The target is a glutaredoxin family protein from unclassified Caldilineaceae: MSGNMQVVLFTKTNCQLCDAIKYELLDLQAEYAFEIHEEFVETDSNAQEDEQPGVPRVHFERDGRVILCLDYPVKQVELRRAVRAEMKDRSGRQP

The starting nanobody, numbered sequentially along its chain: EVQLVESGGGVVQPGGSLRLSCVASRINVRNHAMAWYRQTPGNQRDWLATIYSSGSTNYADSVKGRFTVSRDNAKNTVYLQMNSLRPEDTALYYCRDKYYEYWGQGTLVTVSS

Predicted starting complex, target first:
């Protein structure tokens, strides 16, 4: 049973690191087949700052399971390396 | 603190339908990916469906075409419409917020003649 990989980017506005991660994911999407979902966390008015996980946070999911989680402070190089490792294990896929 | 309360479970005959509800507090369901899972005794929870903040949805193959996840942002509620129910759908059903990773308490669905 295999589904497309779903990439969930937990993000916020006015976040340079978050934007850099988003653009890196978009670049990688030209090479690999996955879907990106942006989830903006700052609009959750009832949450306290100390209860929120940090952003950017990236979940790689298949069939509702998180197979890889990259937490703040994730860097573009780490993201690219992780995506390539996860996606190359499924050899034969064209960019 | 974040709370998720599932309801709408019950006893139905095979082929029947139920709609489950998950009412959230202290988060806005429109801002979060929300998912449904189910569990039978002695087994791990199985993922069923996810609805993302964009409105996009994803389903497990076992329920695709029979189950529909949706939400009503005004009521801060996520729904699971379950059609064409089968005895193997008997389980405790949970909703989950994917960002904070909280679980609800579950609502029981029994599909039986």
């Amino acid at each position: 049973m295999s589904g497309n990989m779903q990439v969930v980017l937990f993000t916020k506005t006015n976040c340079q690191l978050c934007d850099a991660i988003k653009y890196e994911l978009l670049d990688l999407q030209a090479e690999y087949a996955f879907e990106i979902h942006e989830e903006f966390v700052e609009t959750d008015s009832n949450a306290q700052e100390d209860e929120q996980p940090g952003v950017p946070r990236v979940h790689f999911e298949r069939d509702g399971r998180v197979i890889l989680c990259l937490d703040y402070p994730v860097k573009q190089v780490e993201l690219r390396r992780a995506v390539r490792a996860e996606m190359k294990d499924r050899s034969g896929r064209q960019p | 603190e974040v709370q998720l309360v599932e309801s709408g479970g019950g006893v139905v005959q095979p082929g029947g339908s139920l709609r489950l509800s998950c009412v959230a507090s202290r988060i806005n369901v429109r801002n979060h990916a929300m998912a449904w899972y189910r569990q039978t005794p002695g087994n791990q929870r199985d993922w069923l469906a996810t609805i993302y903040s964009s409105g996009s949805t994803n389903y497990a193959d076992s329920v695709k075409g029979r189950f529909t996840v949706s939400r009503d942002n005004a009521k801060n509620t996520v729904y699971l419409q379950m059609n064409s129910l089968r005895p193997e759908d008997t389980a405790l059903y949970y909703c989950r917020d994917k960002y904070y990773e909280y679980w609800g308490q579950g609502t029981l669905v029994t599909v039986s003649s």

All structures here are models, and every effect on binding is an estimate that no experiment has checked.

We begin with the nanobody mutations Asn28Asp/Thr57Ile. Asn28, in CDR1, grazes target Thr43, Asp44 and Ser45, while Thr57, in CDR2, has no steady partner. Predicted affinity increases, and this variant becomes the template, the design we build on. Asp28 only brushes target Asp44 and Ile57 stays free, so neither explains the gain, though binder Asn58 now hydrogen-bonds to target Gln6.

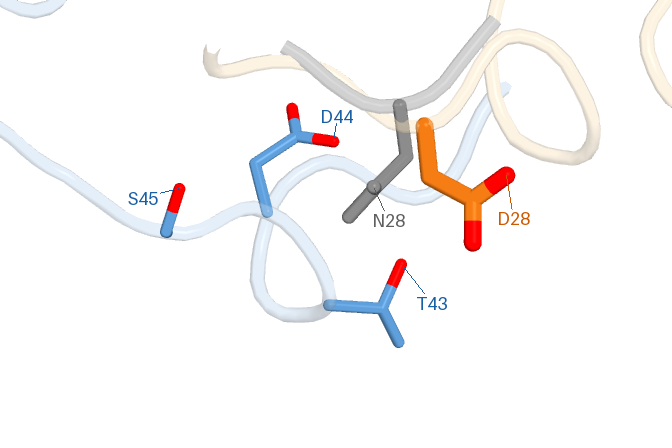
Asn28Asp, with the old side chain gray, the new one orange, and target Thr43, Asp44 and Ser45 blue. Each close-up shows one of several predicted models, with close polar atoms joined by dashes; the text counts only contacts that most of the models share.

Tyr52Asn/Asn58Phe changes two CDR2 contacts: Tyr52 rests against target His37, and Asn58 bonds to target Gln6. The variant ranks far worse. The model cannot place it reliably, perhaps because both contacts help position the loop.

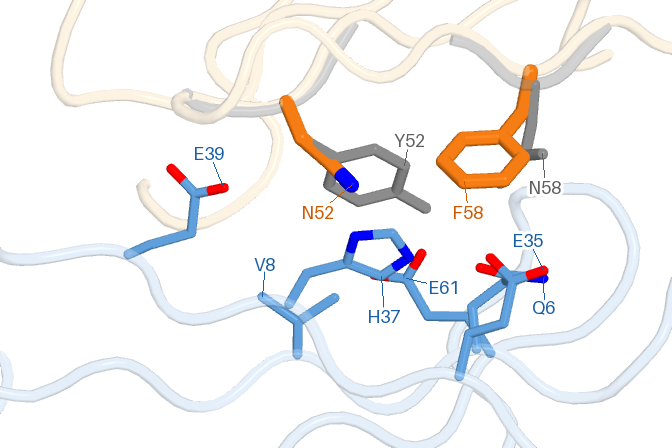
Tyr52Asn/Asn58Phe laid onto the template's pose, near target Gln6 and His37.

In Arg26Asp/Ser53Gly, CDR1's Arg26 skims target Ala47, and CDR2's Ser53 bonds to target Glu39 through both backbone and hydroxyl. Predicted affinity decreases. Asp26 remains peripheral, while Gly53 keeps only the backbone bond, suggesting that the target carboxylate needs its hydroxyl partner.

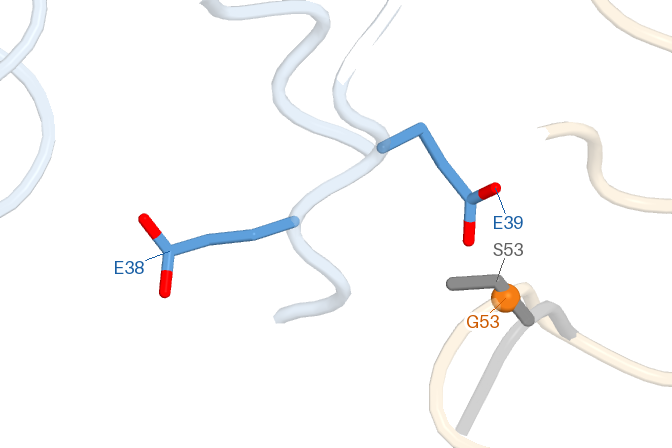
Ser53Gly beside target Glu38 and Glu39.

Ser53Asn/Ser56Asn replaces that same serine and nearby Ser56, which has no lasting contact. This is predicted to diminish binding sharply. No dependable pose emerges; possibly the longer amide cannot fit where Ser53 meets target Glu39.

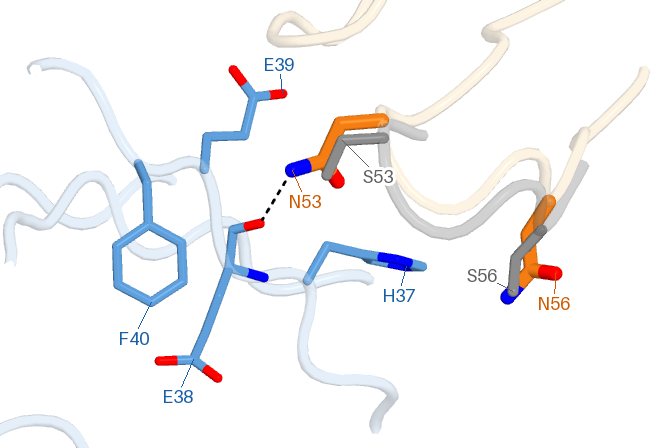
Ser53Asn/Ser56Asn with target His37 through Phe40.

Now consider CDR3 and Lys98Asp/Tyr100Phe. Lys98 forms a salt bridge with target Glu61, and Tyr100 lies against target Gln52 and Pro53. Predicted affinity decreases steeply. Phe100 still finds packing partners, but Asp98 puts a negative charge beside target Glu61, probably turning attraction into repulsion.

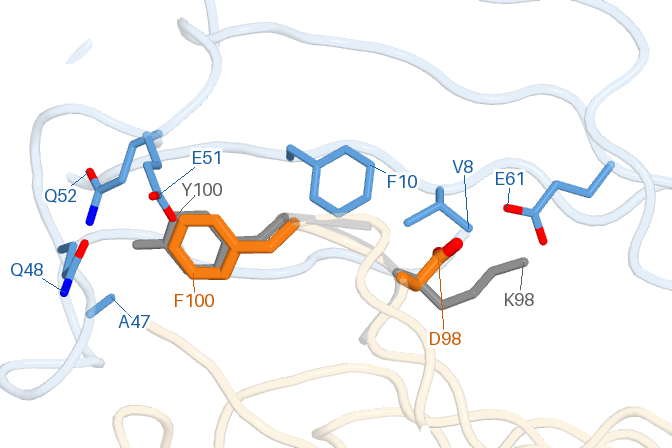
Lys98Asp/Tyr100Phe with target Ala47, Glu51, Gln52 and Glu61.

Ser53Ala/Lys98Pro changes the partners of target Glu39 and Glu61 together. It ranks far worse. Both new residues make only glancing contact, and the lost hydrogen bonds and salt bridge likely outweigh the contacts gained elsewhere.

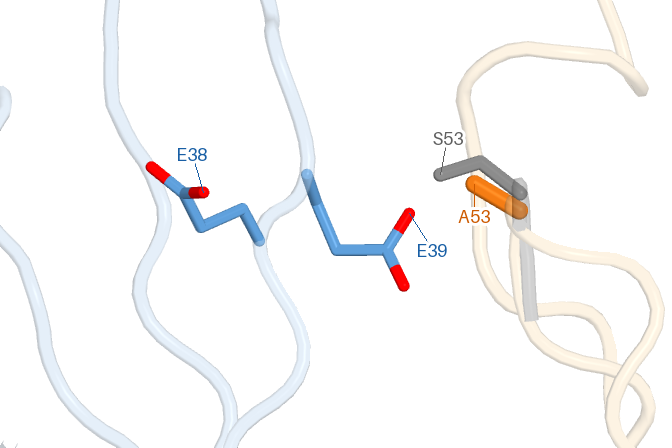
Ser53Ala next to target Glu38 and Glu39.

In Asn31His/Glu101Gln, CDR1's Asn31 hydrogen-bonds to target Thr43, and CDR3's Glu101 forms a salt bridge with target Arg57. The pair is predicted to boost binding and joins the template. His31 lightly touches the stretch around target Glu42, and Gln101 has no steady partner. The pose shifts, however, letting binder Tyr52 pack against target Val8 and Glu39 and bond to Glu61. That fuller engagement may repay the lost contacts, though we cannot credit either mutation alone.

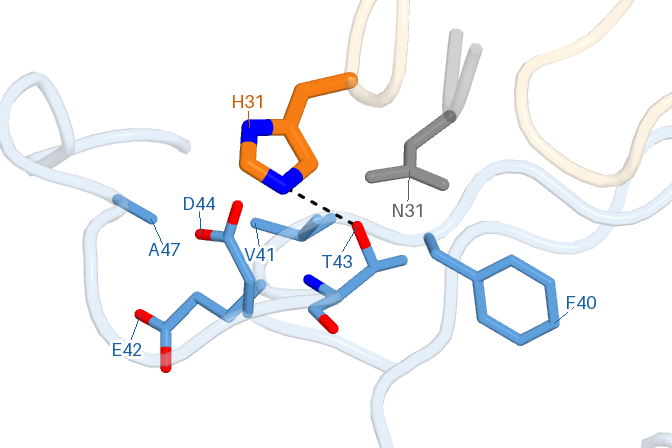
Asn31His near target Phe40 through Asp44.

Next comes Ala33Val/Tyr52Phe. Ala33, in CDR1, sits lightly against target Glu39, while Tyr52 touches target Val8, His37, Glu39 and Glu61. Predicted affinity decreases greatly. In a shifted pose, Val33 presses on target Glu39 and Phe52 retains only target His37. The missing hydroxyl could be responsible, as could valine's bulk.

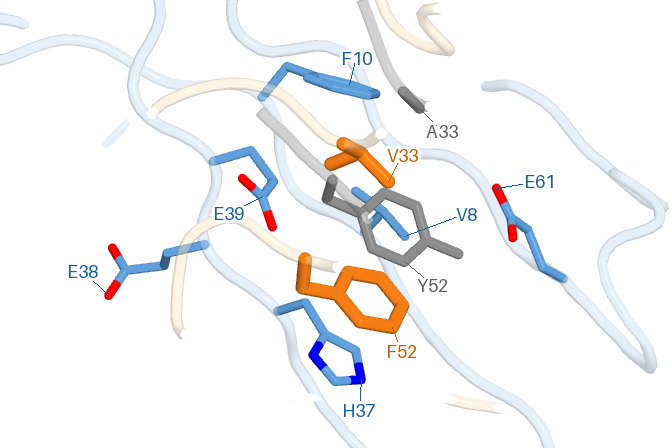
Ala33Val/Tyr52Phe with target Val8, His37, Glu39 and Glu61.

His31Trp/Ala33Ile enlarges two CDR1 residues that both graze target Glu39. The variant ranks much worse. Trp31 reaches target Phe40 and Ile33 reaches target Val8, but the nanobody moves, its Tyr52 loses the bond to target Glu61, and its Asp97 approaches the like-charged target Glu39. Added bulk seems to unseat the interface.

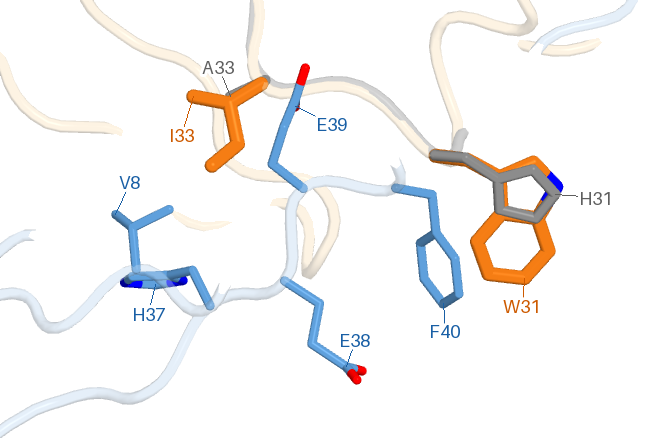
His31Trp/Ala33Ile near target Val8, Glu39 and Phe40, with the template laid onto the new pose.

In Arg30Ser/Ser54Asn, CDR1's Arg30 has no steady contact, whereas CDR2's Ser54 packs against target Glu38 and Phe40 and bonds to the Glu38 backbone through its own backbone and hydroxyl. Predicted affinity decreases. Ser30 stays free and Asn54 merely skims the target strand, suggesting that a larger side chain hinders backbone pairing.

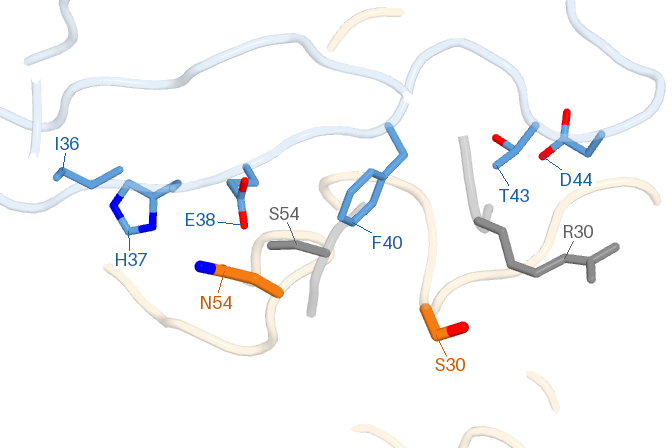
Arg30Ser/Ser54Asn with target Ile36, His37, Glu38 and Phe40.

Tyr52Glu/Ser53Val alters neighbors that both contact target Glu39, with Ser53 also bonding to the backbone of target Phe40. It ranks far worse and yields no trustworthy pose. An added carboxylate probably suits this acidic patch poorly, and valine has no hydroxyl to offer.

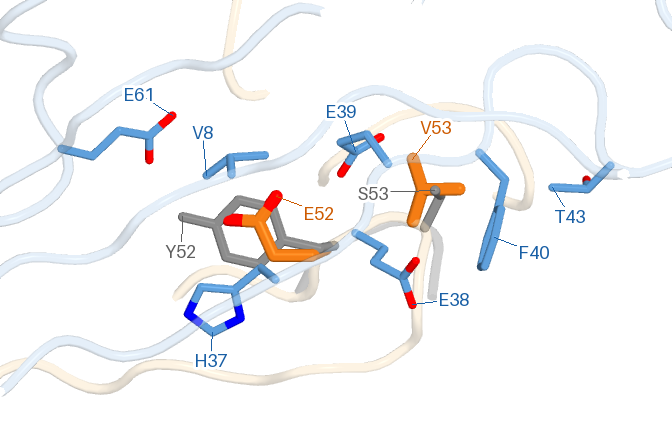
Tyr52Glu/Ser53Val laid onto the template's pose, near target Glu39, Phe40 and Glu61.

Arg30Tyr/Tyr99Asp pairs the unengaged Arg30 with CDR3's Tyr99, which nestles against target Phe10, Glu39, His59 and Glu61 and hydrogen-bonds to Glu61. The change is predicted to diminish binding. Neither new residue holds a contact, presumably because, at 99, a short acid cannot replace a ring between two glutamates.

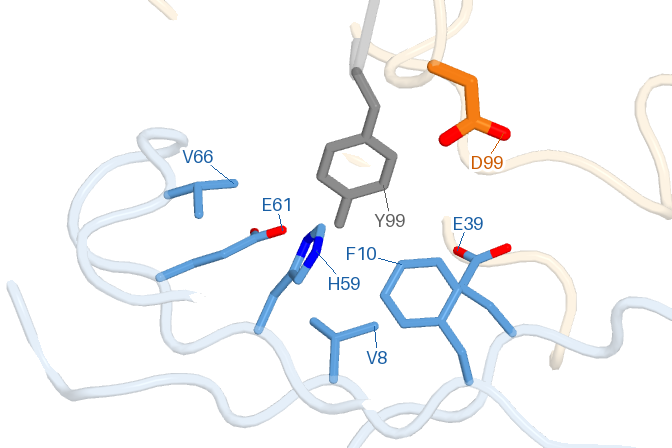
Tyr99Asp among target Phe10, Glu39, His59 and Glu61.

With His31Tyr/Tyr52Gln, we replace the lightly engaged histidine and the ring spanning target Val8, His37 and Glu39. Predicted affinity decreases sharply. Without a reliable pose we cannot read new contacts, but earlier variants make the loss of Tyr52 a likely cause.

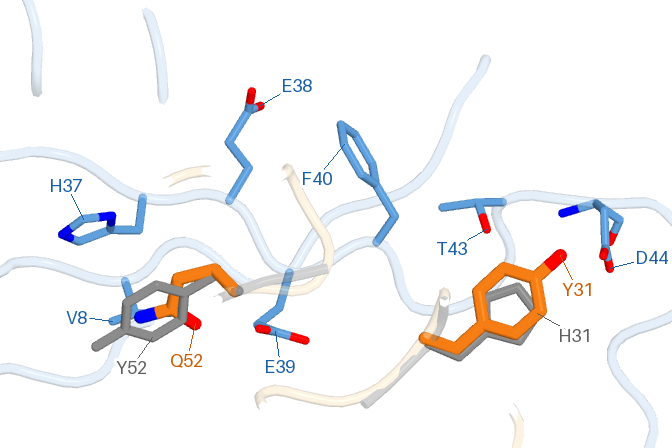
His31Tyr/Tyr52Gln laid onto the template's pose, near target Val8, His37 and Glu39.

In Arg26Tyr/Asn58Tyr, Arg26 is now clear of the target, and Asn58 leans on target Gln6. The variant ranks much worse. Tyr26 pairs backbones with target Asp44, and Tyr58 bonds to target Gln6 and Glu35. Yet the pose shifts, and binder Ser53 and Ser54 lose bonds to the target backbone that may matter more.

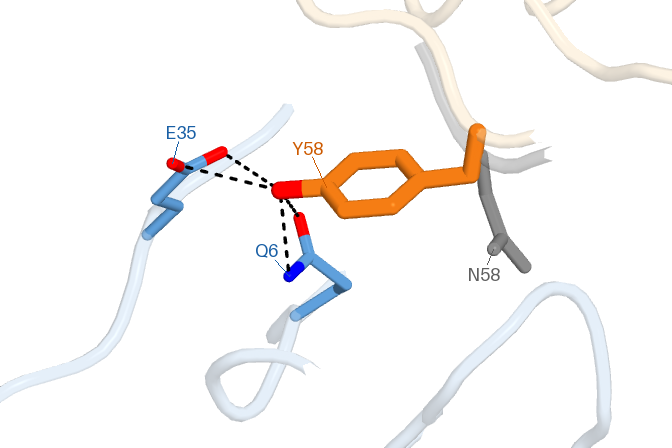
Asn58Tyr beside target Gln6 and Glu35, with the template laid onto the new pose.

Ser54His/Ile57Lys changes the serine bonded to target Glu38 and an isoleucine brushing target His37. It is predicted to diminish binding greatly. Lys57 stays marginal, while His54 packs against target Glu38 and Phe40 without hydrogen bonds. Packing alone appears insufficient here.

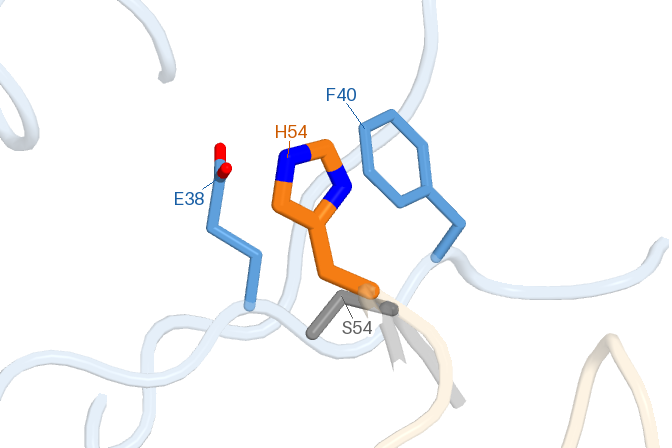
Ser54His with target Glu38 and Phe40.

Ser54Thr/Tyr100Arg adds a methyl group to that serine and replaces a tyrosine bonded to target Gln52. Predicted affinity decreases steeply. The pose moves, Thr54 touches target Glu38 without bonding, and Arg100 only grazes target Asp50 and Gln52. Branching at 54 may obstruct backbone pairing, though the lost tyrosine could also contribute.

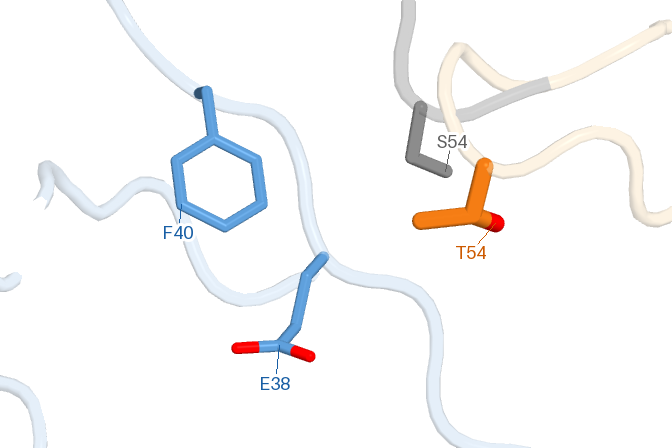
Ser54Thr beside target Glu38 and Phe40.

In Asp28Gln/Ser54Gly, Asp28 lies near the like-charged target Asp44, and Ser54 bonds to target Glu38. Predicted affinity increases, and both mutations enter the template. Gln28 has no steady contact, while Gly54 preserves the backbone bond to target Glu38. Relief of repulsion, an easier fit against the strand, or both could explain the gain.

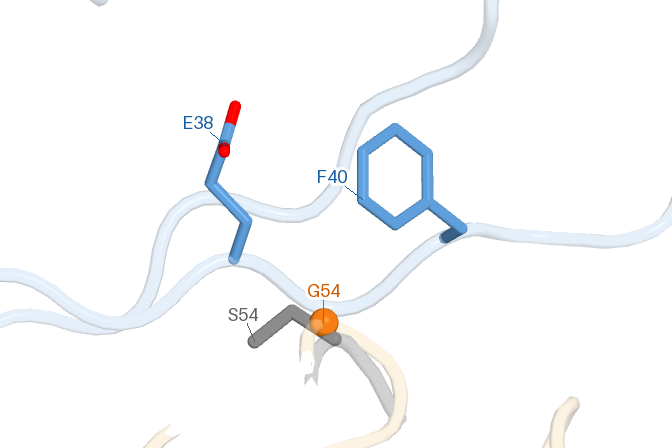
Ser54Gly next to target Glu38 and Phe40.

Tyr52Ser/Tyr100Asn removes two rings: Tyr52 contacts target Val8, His37 and Glu61, whereas Tyr100 now has no stable partner. The variant ranks far worse. Asn100 stays free and Ser52 just skims target Glu38 and Glu39, probably too short to do tyrosine's job.

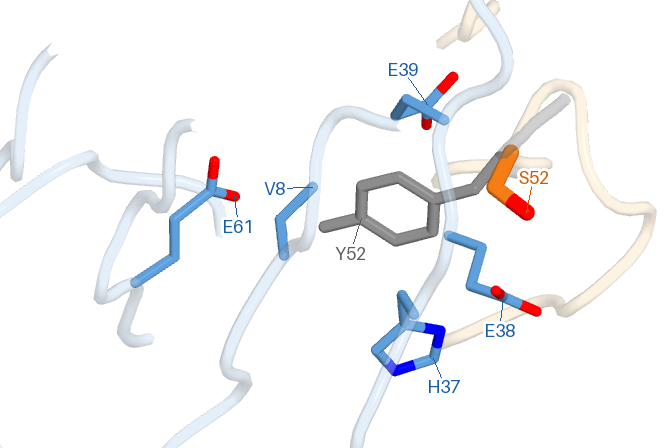
Tyr52Ser with target Val8, His37 and Glu61.

In Ser56Tyr/Tyr99Gln, Ser56 hydrogen-bonds to target His37, and Tyr99 meets target Phe10, Glu39, His59 and Glu61. The pair is predicted to diminish binding sharply. Tyr56 touches target His37 without bonding, and Gln99 settles against target Phe10 and Val41. The pose shifts and CDR2 loses bonds to the target backbone, suggesting that one or both original residues help align it.

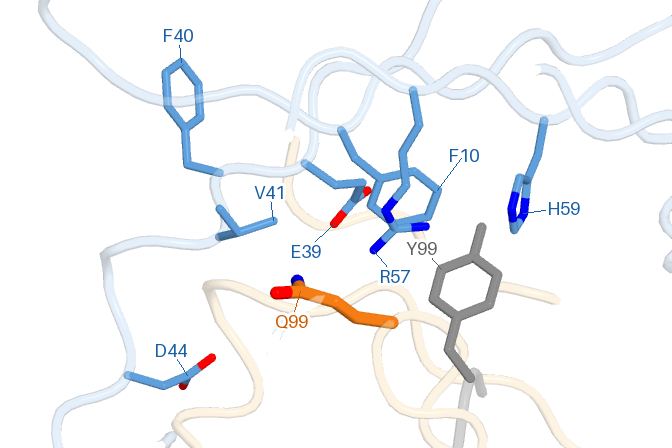
Tyr99Gln among target Phe10, Glu39, Val41 and His59.

The best design therefore carries Asn28Gln/Asn31His/Ser54Gly/Thr57Ile/Glu101Gln. It ranks far better than the start, with a confidently modeled interface: EVQLVESGGGVVQPGGSLRLSCVASRIQVRHHAMAWYRQTPGNQRDWLATIYSGGSINYADSVKGRFTVSRDNAKNTVYLQMNSLRPEDTALYYCRDKYYQYWGQGTLVTVSS

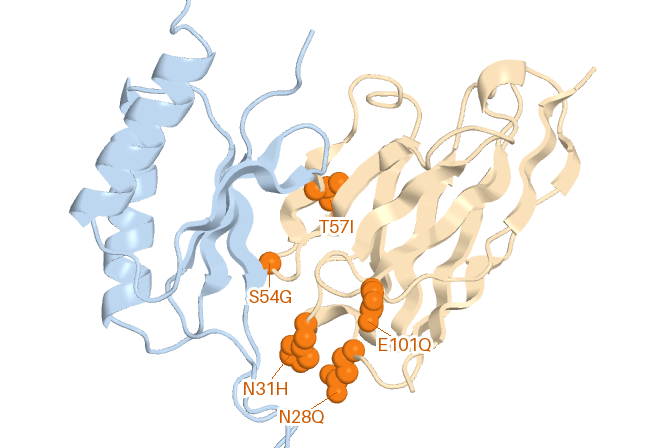
The final complex, with the target pale blue, the nanobody pale orange and side chains that differ from the start as orange spheres.

So what does this target want? The predictions favor a CDR2 held close along the target strand from His37 to Phe40. That means tyrosine at binder position 52, its ring on target Val8 and His37 and its hydroxyl at Glu61; serine at 53, bonding to target Glu39; and glycine or serine at 54, allowing backbone pairing with target Glu38. In CDR3, they favor a positive Lys98 opposite target Glu61 and an aromatic Tyr99 against target Phe10 and His59. The binder's framework Trp47, never varied, rests on target Asp63 and Gly64.

The predictions argue against acids facing the target's carboxylates, extra bulk at binder positions 33, 53 and 54, and new peripheral contacts that come at the cost of CDR2's bonds to the strand. Because every mutation comes paired with another, each single-position preference remains an inference.